User: The target is a DUF7674 domain-containing protein from Bacteroidota: MNDFEKLDIFISKIVKDKLYEMVPEYSYYENEETGIYFFMNEFTSALIDEIEQSQSNKFIDNSFEFINSLGESHNLEIVNIVKVGVLEILYTSEKLKREKIEELLSEKLKPIFRSFSKYYY

The starting binder is a nanobody: QVQLQESGGGLVQAGGSLRLSCAASGSISRGYAMGWYRQAPGKEREFVATILGMVLTFYADSVKGRFTISRDNAKNTVYLQMNSLKPEDTAVYYCAVGSSLLSGGLFRPDYWGQGTQVTVSS

Structure prediction before any mutation:
């Protein structure tokens, strides 16, 4: 296993462990081959479904705390995981209003979320 | 089950341009990287470029500034715009899709295309 594969496994474990710690309401059965971007897209899909059903609940609140905490990372790979694994999926969902989602994001993530307007519409 | 089909290869003079396309049949998760690898005769297959989502792109050092990877909004077709081509770019170019993104844009492909030949004459 080369150094890049070791780093990818390490970054993925950090993000997944933090999700399970911060969002105990979420369960996901994974295997060794589940890539972190696919994993985060599945999480975001579950979050979108919950938001569509409607009001604030513990899963939604904890999910945005988790997302926002990852956005504070100084590690660009973790920020990219949030950008493409979560924010792009939220931005492109037909089930959600973008303005409402933006209000739930940290000040650091708001401009990243808005930047998707260069690619969608 | 994903099938990938490359097109756009051919013969071009050094300094010229080509645009490769890769169409995917079947369902590809948004969390999968799509990209290009290439293999020259007698050499190992090497990384060229990766795109994840619409915005996250990575390039091998040897092609930075000359090649541009992109994809359509439906995310089922990826493109490689190759400018300022050199004889050293001669290879079979493979489209690839994979679920693991490594540092530097490398990924572990789960699916490969059949390849398209690019030949750059001096």
């Amino acid at each position: 296993m080369n150094d890049f594969e070791k780093l990818d496994i390490f970054i993925s474990k950090i993000v997944k462990d933090k999700l399970y710690e911060m969002v105990p309401e979420y369960s996901y059965y994974e295997n060794e081959e589940t890539g972190i971007y696919f994993f985060m897209n599945e999480f975001t899909s579950a979050l979108i479904d919950e938001i569509e059903q409607s009001q604030s609940n513990k899963f939604i609140d904890n999910s945005f705390e988790f997302i926002n905490s990852l956005g504070e990372s100084h590690n660009l790979e973790i920020v990219n995981i949030v950008k493409v694994g979560v924010l792009e999926i939220l931005y492109t969902s037909e089930k959600l209003k973008r303005e409402k989602i933006e209000e739930l994001l940290s000040e650091k993530l708001k401009p990243i979320f808005r930047s998707f307007s260069k690619y969608y519409y | 089950q994903v099938q990938l089909q490359e097109s756009g290869g051919g013969l071009v003079q050094a300094g010229g341009s080509l645009r490769l396309s890769c169409a995917a049949s079947g369902s590809i998760s948004r969390g999968y990287a799509m990209g290009w690898y290439r293999q020259a005769p007698g050499k190992e297959r090497e990384f060229v470029a990766t795109i994840l989502g619409m915005v996250l792109t990575f390039y091998a050092d040897s092609v930075k500034g000359r090649f541009t990877i992109s994809r359509d909004n439906a995310k089922n077709t990826v493109y490689l715009q190759m400018n300022s081509l050199k004889p050293e770019d001669t290879a079979v170019y493979y489209c690839a899709v994979g679920s693991s993104l490594l540092s530097g844009g490398l990924f572990r492909p789960d699916y490969w295309g059949q390849g398209t030949q690019v030949t750059v004459s001096s």

What is the site like?

Model: It is mostly helical. The binder's CDR2 covers a largely hydrophobic patch including target Tyr37, Val84, Phe116 and Tyr119, while CDR3 reaches target Phe4 and the acidic Glu5, Asp8 and Glu77. Numbering is sequential along each chain, not an antibody scheme. Every structure and binding effect described here is computed, not measured.

User: The first step swaps binder residues Ser29Thr, Val55Gly, Leu56Arg and Ser99Gly. What happens?

Model: Ser29 rests on target Phe38, Val55 on Lys83, Phe116 and Tyr119, and Leu56 on Tyr37, Asn80 and Val84; Ser99 grazes Gly35. Predicted binding is weaker, with no reliable pose. Losing hydrophobic packing in CDR2 may be responsible, though no swap is isolated.

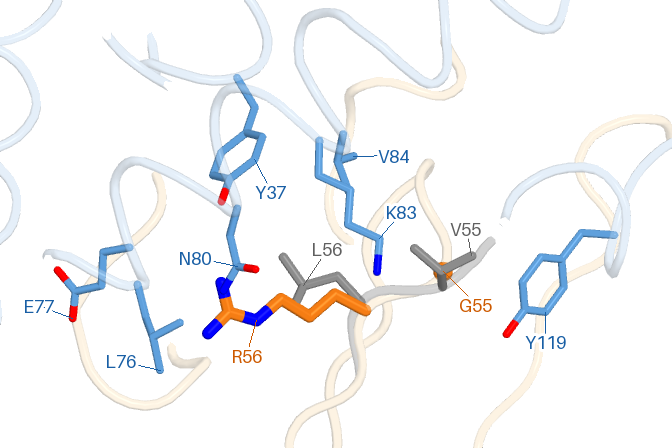
Leu56Arg and Val55Gly overlaid on the earlier pose near target Tyr37, Lys83 and Val84, with old side chains gray, new ones orange and target residues blue. Dashes in these pictures mark polar contacts in a single prediction; the discussion ignores those that don't recur across predictions.

User: What about Leu106Ile?

Model: Leu106, in CDR3, has no lasting target contact. The swap is predicted to be neutral and is not kept. Ile106 brushes target Asn2, and binder Ser103 gains a backbone hydrogen bond to target Asp8, apparently without much benefit.

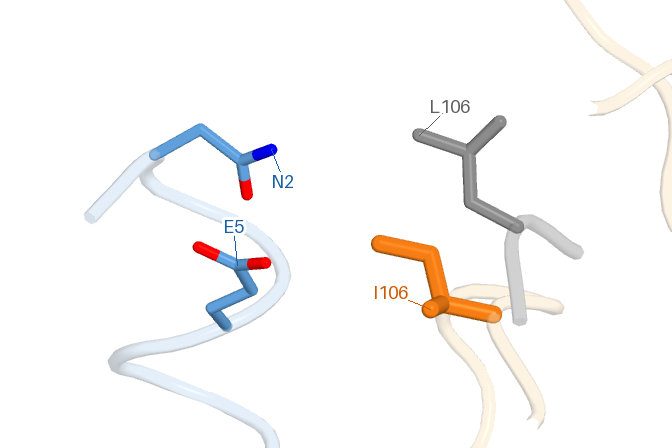
Leu106Ile near target Asn2 and Glu5.

User: And Gly53Asp?

Model: Gly53, in CDR2, lightly touches target Val84 and Glu88. The swap is disfavored by the calculation, and the binder cannot be placed confidently. Aspartate probably crowds this spot, and its charge may also repel Glu88.

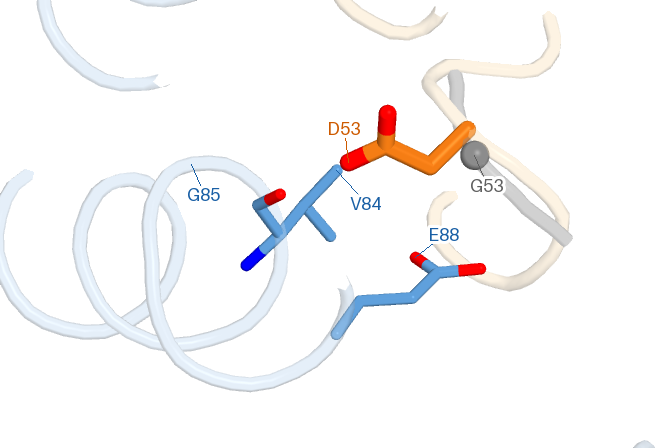
Gly53Asp overlaid on the earlier pose near target Val84, Gly85 and Glu88.

User: How does Tyr32Glu fare?

Model: Tyr32, in CDR1, makes no consistent contact with the target. Predicted affinity is about unchanged, and the swap is left behind. Glutamate finds no partner either, which likely explains the indifference.

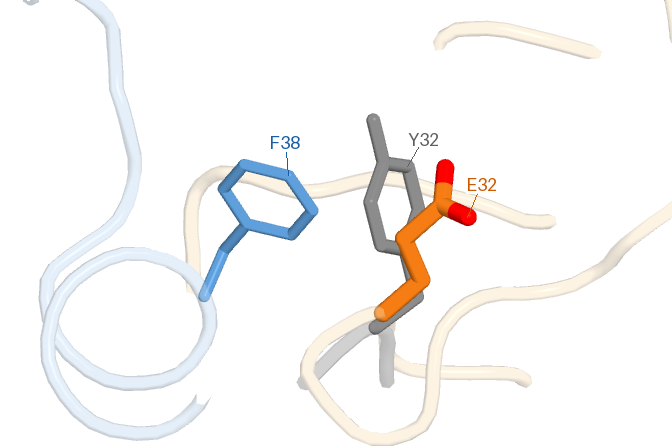
Tyr32Glu near target Phe38.

User: What does Leu56Lys do?

Model: Leu56 lies against target Tyr37, Asn80 and Val84. The variant is predicted to bind more weakly and has no dependable pose. Burying a charge on this largely nonpolar surface is probably costly, which also fits the earlier variant containing arginine here.

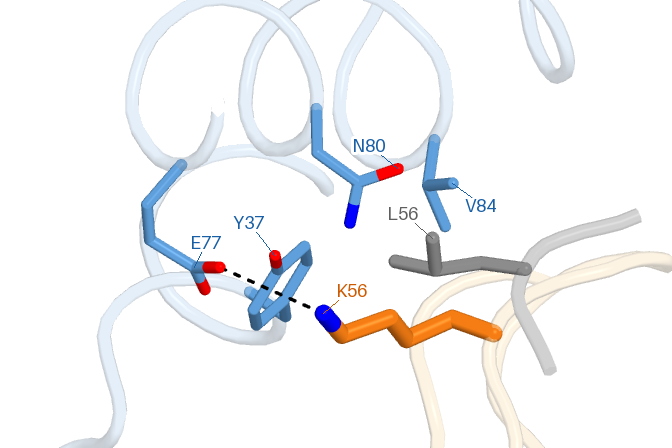
Leu56Lys near target Tyr37, Asn80 and Val84.

User: And Gly31Tyr?

Model: Gly31, in CDR1, skims target Tyr37, Phe38 and Asn41. The swap is predicted to be deleterious, leaving the pose uncertain. There may be no room for a ring where the loop passes so close.

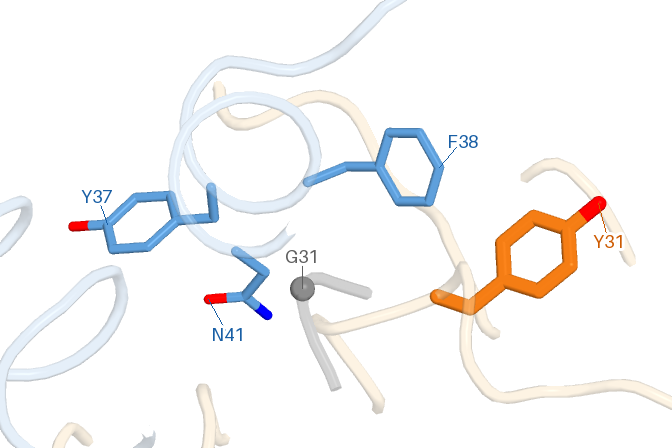
Gly31Tyr overlaid on the earlier pose near target Tyr37, Phe38 and Asn41.

User: What about Ser29Asn, Val55Pro, Phe58Tyr and Leu106Ile together?

Model: Ser29 meets target Phe38, and Val55 meets Lys83, Phe116 and Tyr119; the other two have no regular contact. Predicted affinity increases, making this the best design so far, with all four swaps kept. Pro55 retains valine's partners and adds target Val84, while Tyr58 grazes Asn80. Asn29 holds no stable contact, and binder Leu102 stops packing on target Asp8. Proline may stiffen CDR2 in a useful shape, but the credit belongs to the group.

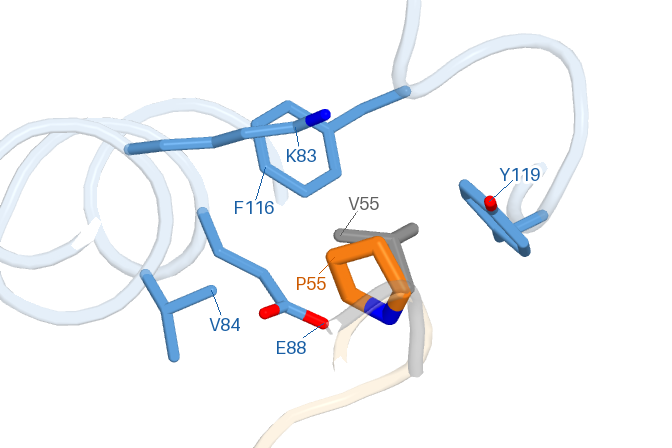
Val55Pro near target Lys83, Val84, Phe116 and Tyr119.

User: Next come Thr57Pro, Ser100Leu, Leu101Phe and Leu102Val.

Model: Thr57 has no persistent contact. In CDR3, Ser100 brushes target Glu33, Leu101 sits on Tyr37, and Leu102 skims Glu5 and Asp8. Predicted binding is much weaker, and no convincing pose emerges. Extra bulk in CDR3 or a proline distorting CDR2 could be responsible; this step cannot separate them.

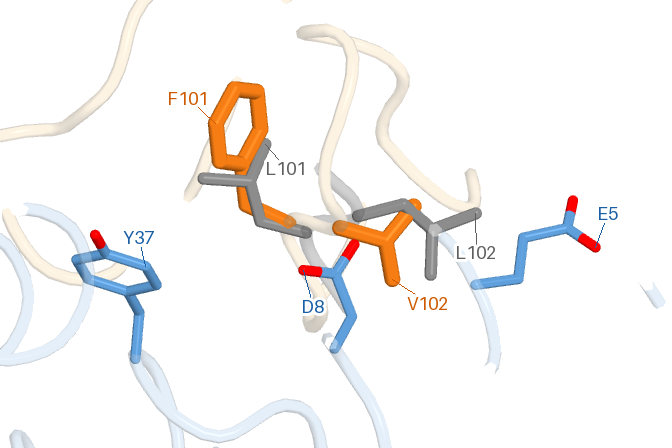
Leu101Phe and Leu102Val overlaid on the earlier pose near target Glu5, Asp8 and Tyr37.

User: What does Ser100Gly do?

Model: Ser100 only brushes target Glu33. The variant is predicted to bind far more tightly and becomes the best design so far. Gly100 lies lightly against target Asp8, Gly35, Ile36 and Tyr37. Binder Ser99 gains a hydrogen bond to the target's Gly35 backbone, and binder Asn29 packs and hydrogen-bonds with target Asn41, although binder Leu56 and Leu101 lose their packing on Tyr37. Glycine's small size and flexibility probably let CDR3 settle against the target's backbone.

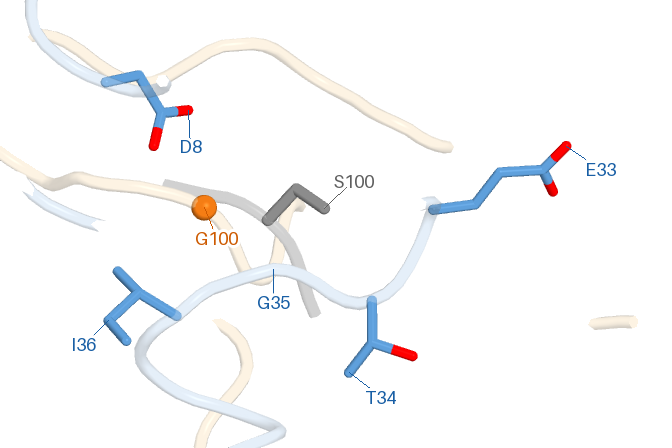
Ser100Gly near target Asp8, Gly35 and Ile36.

User: And Asn29Trp, Gly53Tyr, Leu102Arg and Ser103Phe?

Model: Asn29 packs on target Phe38 and Asn41 and hydrogen-bonds to Asn41 and Glu42. Gly53 grazes Val84 and Glu88, Leu102 grazes Tyr37 and Glu77, and Ser103 hydrogen-bonds to Glu77. The set is strongly disfavored by the calculation, with no trustworthy pose. Every swap adds bulk and some remove hydrogen-bonding groups, so the blame cannot be assigned.

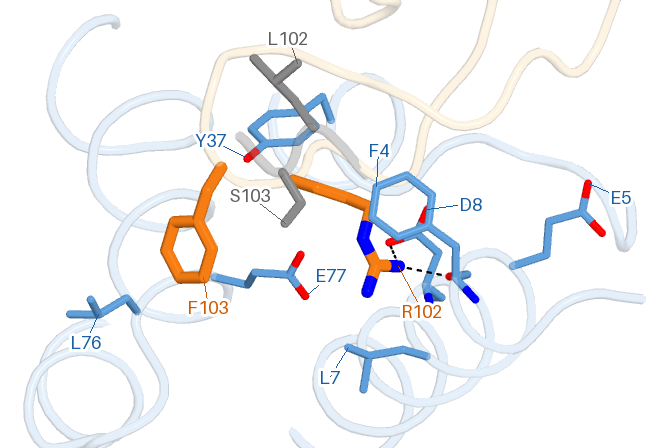
Leu102Arg and Ser103Phe near target Phe4, Tyr37 and Glu77.

User: How about Pro55Val, Tyr58His, Ser99Val and Gly100Ile?

Model: Pro55 contacts target Lys83, Val84, Phe116 and Tyr119, while Tyr58 has no firm partner. Ser99 hydrogen-bonds to the target's backbone from Gly35 to Tyr37 and packs on Phe38, with Gly100 lying alongside. Predicted affinity decreases sharply. Val55 loses target Val84, His58 stays unengaged, and Val99 merely grazes Glu33 and Thr34. Ile100 packs on Tyr37, but binder Asn29 loses target Asn41 and binder Leu101 loses target Phe4. The branched side chains may pry CDR3 off the backbone, though neither is tested alone.

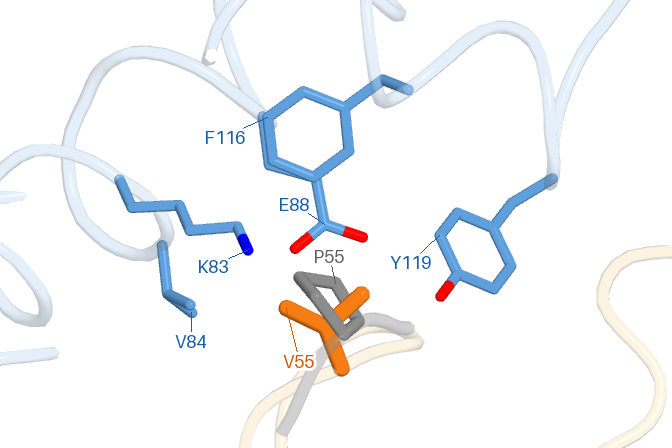
Pro55Val near target Lys83, Val84, Phe116 and Tyr119.

User: What happens with Arg30His?

Model: Arg30, in CDR1, leans on target Ile89 and hydrogen-bonds to Thr92. Predicted binding is weaker. His30 packs on Glu88 and Thr92 without that bond. Binder Asn73 gains a hydrogen bond to target Tyr120, but binder Asn29 and Ser99 lose theirs to target Glu42 and Gly35. Histidine's shorter reach may shift the binder.

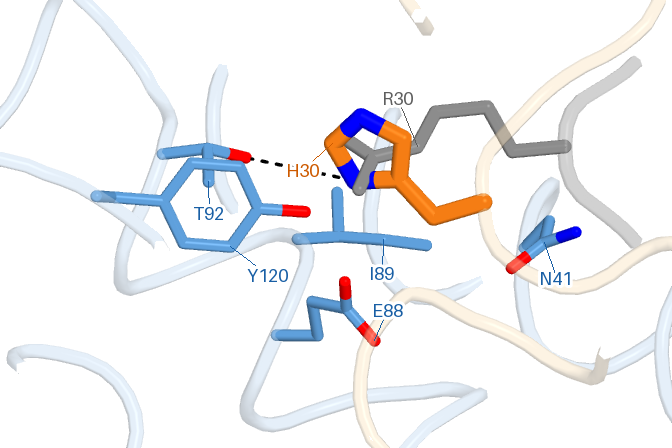
Arg30His near target Glu88, Ile89 and Thr92.

User: And Gly53Asn?

Model: Gly53 still sits close to target Val84 and Glu88. The variant is predicted to bind much more weakly, without a credible pose. Since uncharged asparagine suffers as well as aspartate, the position probably needs glycine's small size or backbone freedom.

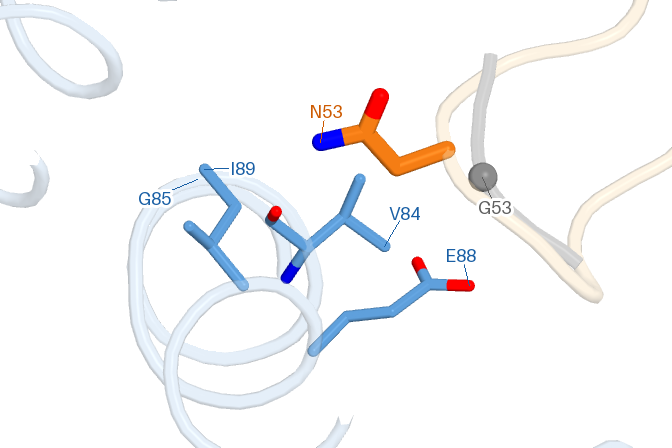
Gly53Asn overlaid on the earlier pose near target Val84, Gly85 and Glu88.

User: What about Leu52Val?

Model: Leu52, in CDR2, bridges target Tyr37 and Val84. The swap is predicted to be strongly deleterious. Val52 reaches only Tyr37, and binder Ser99 loses its hydrogen bonds to the target's backbone, although binder Leu101 and Leu102 gain packing. Leucine's length seems to set a position that CDR3 also depends on.

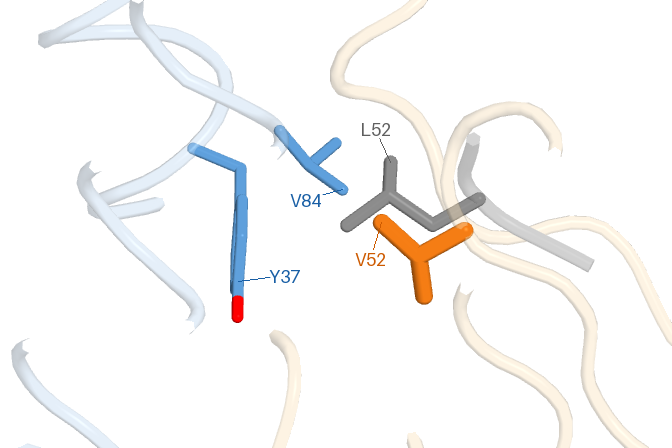
Leu52Val near target Tyr37 and Val84.

User: And Leu102Val alone?

Model: Leu102 lightly touches target Tyr37 and Glu77. The swap is favored by the calculation and is kept in the best design so far. Val102 has the same light contacts, and binder Ser103 now packs on Glu77. Meanwhile binder Asn29 loses its bond to target Glu42, and binder Pro55 loses target Val84. These contacts do not clearly explain the gain.

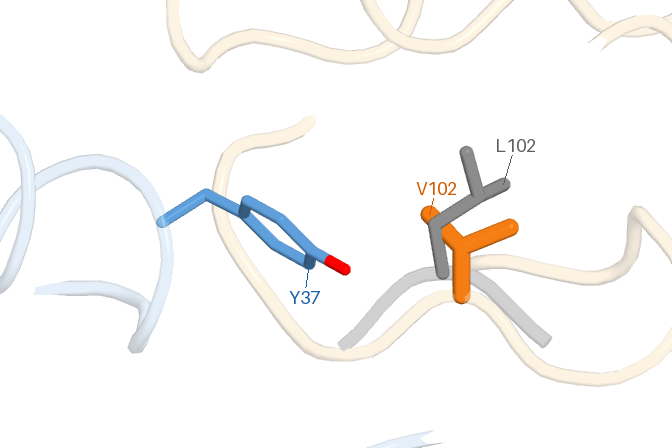
Leu102Val near target Tyr37.

User: How do Gly31Asp, Tyr58His, Ser99Lys and Arg108Tyr fare?

Model: Gly31 skims target Tyr37 and Asn41, and Tyr58 skims Asn80. Ser99 bonds to the target's backbone and rests on Phe38, while Arg108 forms a salt bridge with Glu5. Predicted affinity decreases greatly, and the pose is unresolved. Crowding at positions 31 and 99 and losing the salt bridge are all plausible causes.

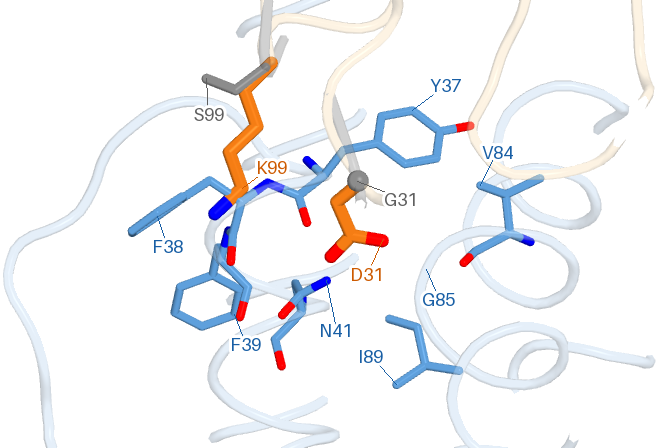
Gly31Asp and Ser99Lys overlaid on the earlier pose near target Tyr37, Phe38 and Asn41.

User: Which design is best overall?

Model: It carries Ser29Asn, Val55Pro, Phe58Tyr, Ser100Gly, Leu102Val and Leu106Ile, and is predicted to bind far more tightly than the start, with a confidently modelled interface.

Its sequence is: QVQLQESGGGLVQAGGSLRLSCAASGSINRGYAMGWYRQAPGKEREFVATILGMPLTYYADSVKGRFTISRDNAKNTVYLQMNSLKPEDTAVYYCAVGSGLVSGGIFRPDYWGQGTQVTVSS

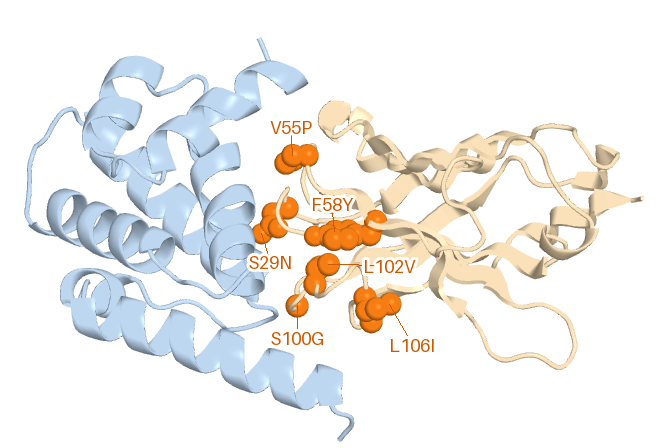
The whole final complex, with the target pale blue, the binder pale orange and side chains that differ from the start as orange spheres.

User: What does this target want from a binder?

Model: The predictions favor a hydrophobic CDR2. Binder Leu52 spans target Tyr37 and Val84, and Leu56 covers Asn80 and Val84. Met54 and Pro55 pack around target Tyr119, with Met54's backbone bonding to Glu88.

In CDR3 they favor small residues beside the target's backbone: Gly100, with Ser99 hydrogen-bonding along target Gly35 to Tyr37. Valine is preferred to leucine at 102. Binder Leu101, Ser103 and Ile106 gather on target Phe4, while Ser103 bonds to target Glu77 and Arg108 pairs with Glu5. In CDR1, Asn29 and Tyr32 rest on target Phe38, and arginine is preferred to histidine at 30.

The predictions argue against replacing Gly31 or Gly53 with larger residues, shortening Leu52 or putting a positive charge at 56. Bulk at 99 and 100 also looks unfavorable, though that evidence comes only from combined swaps.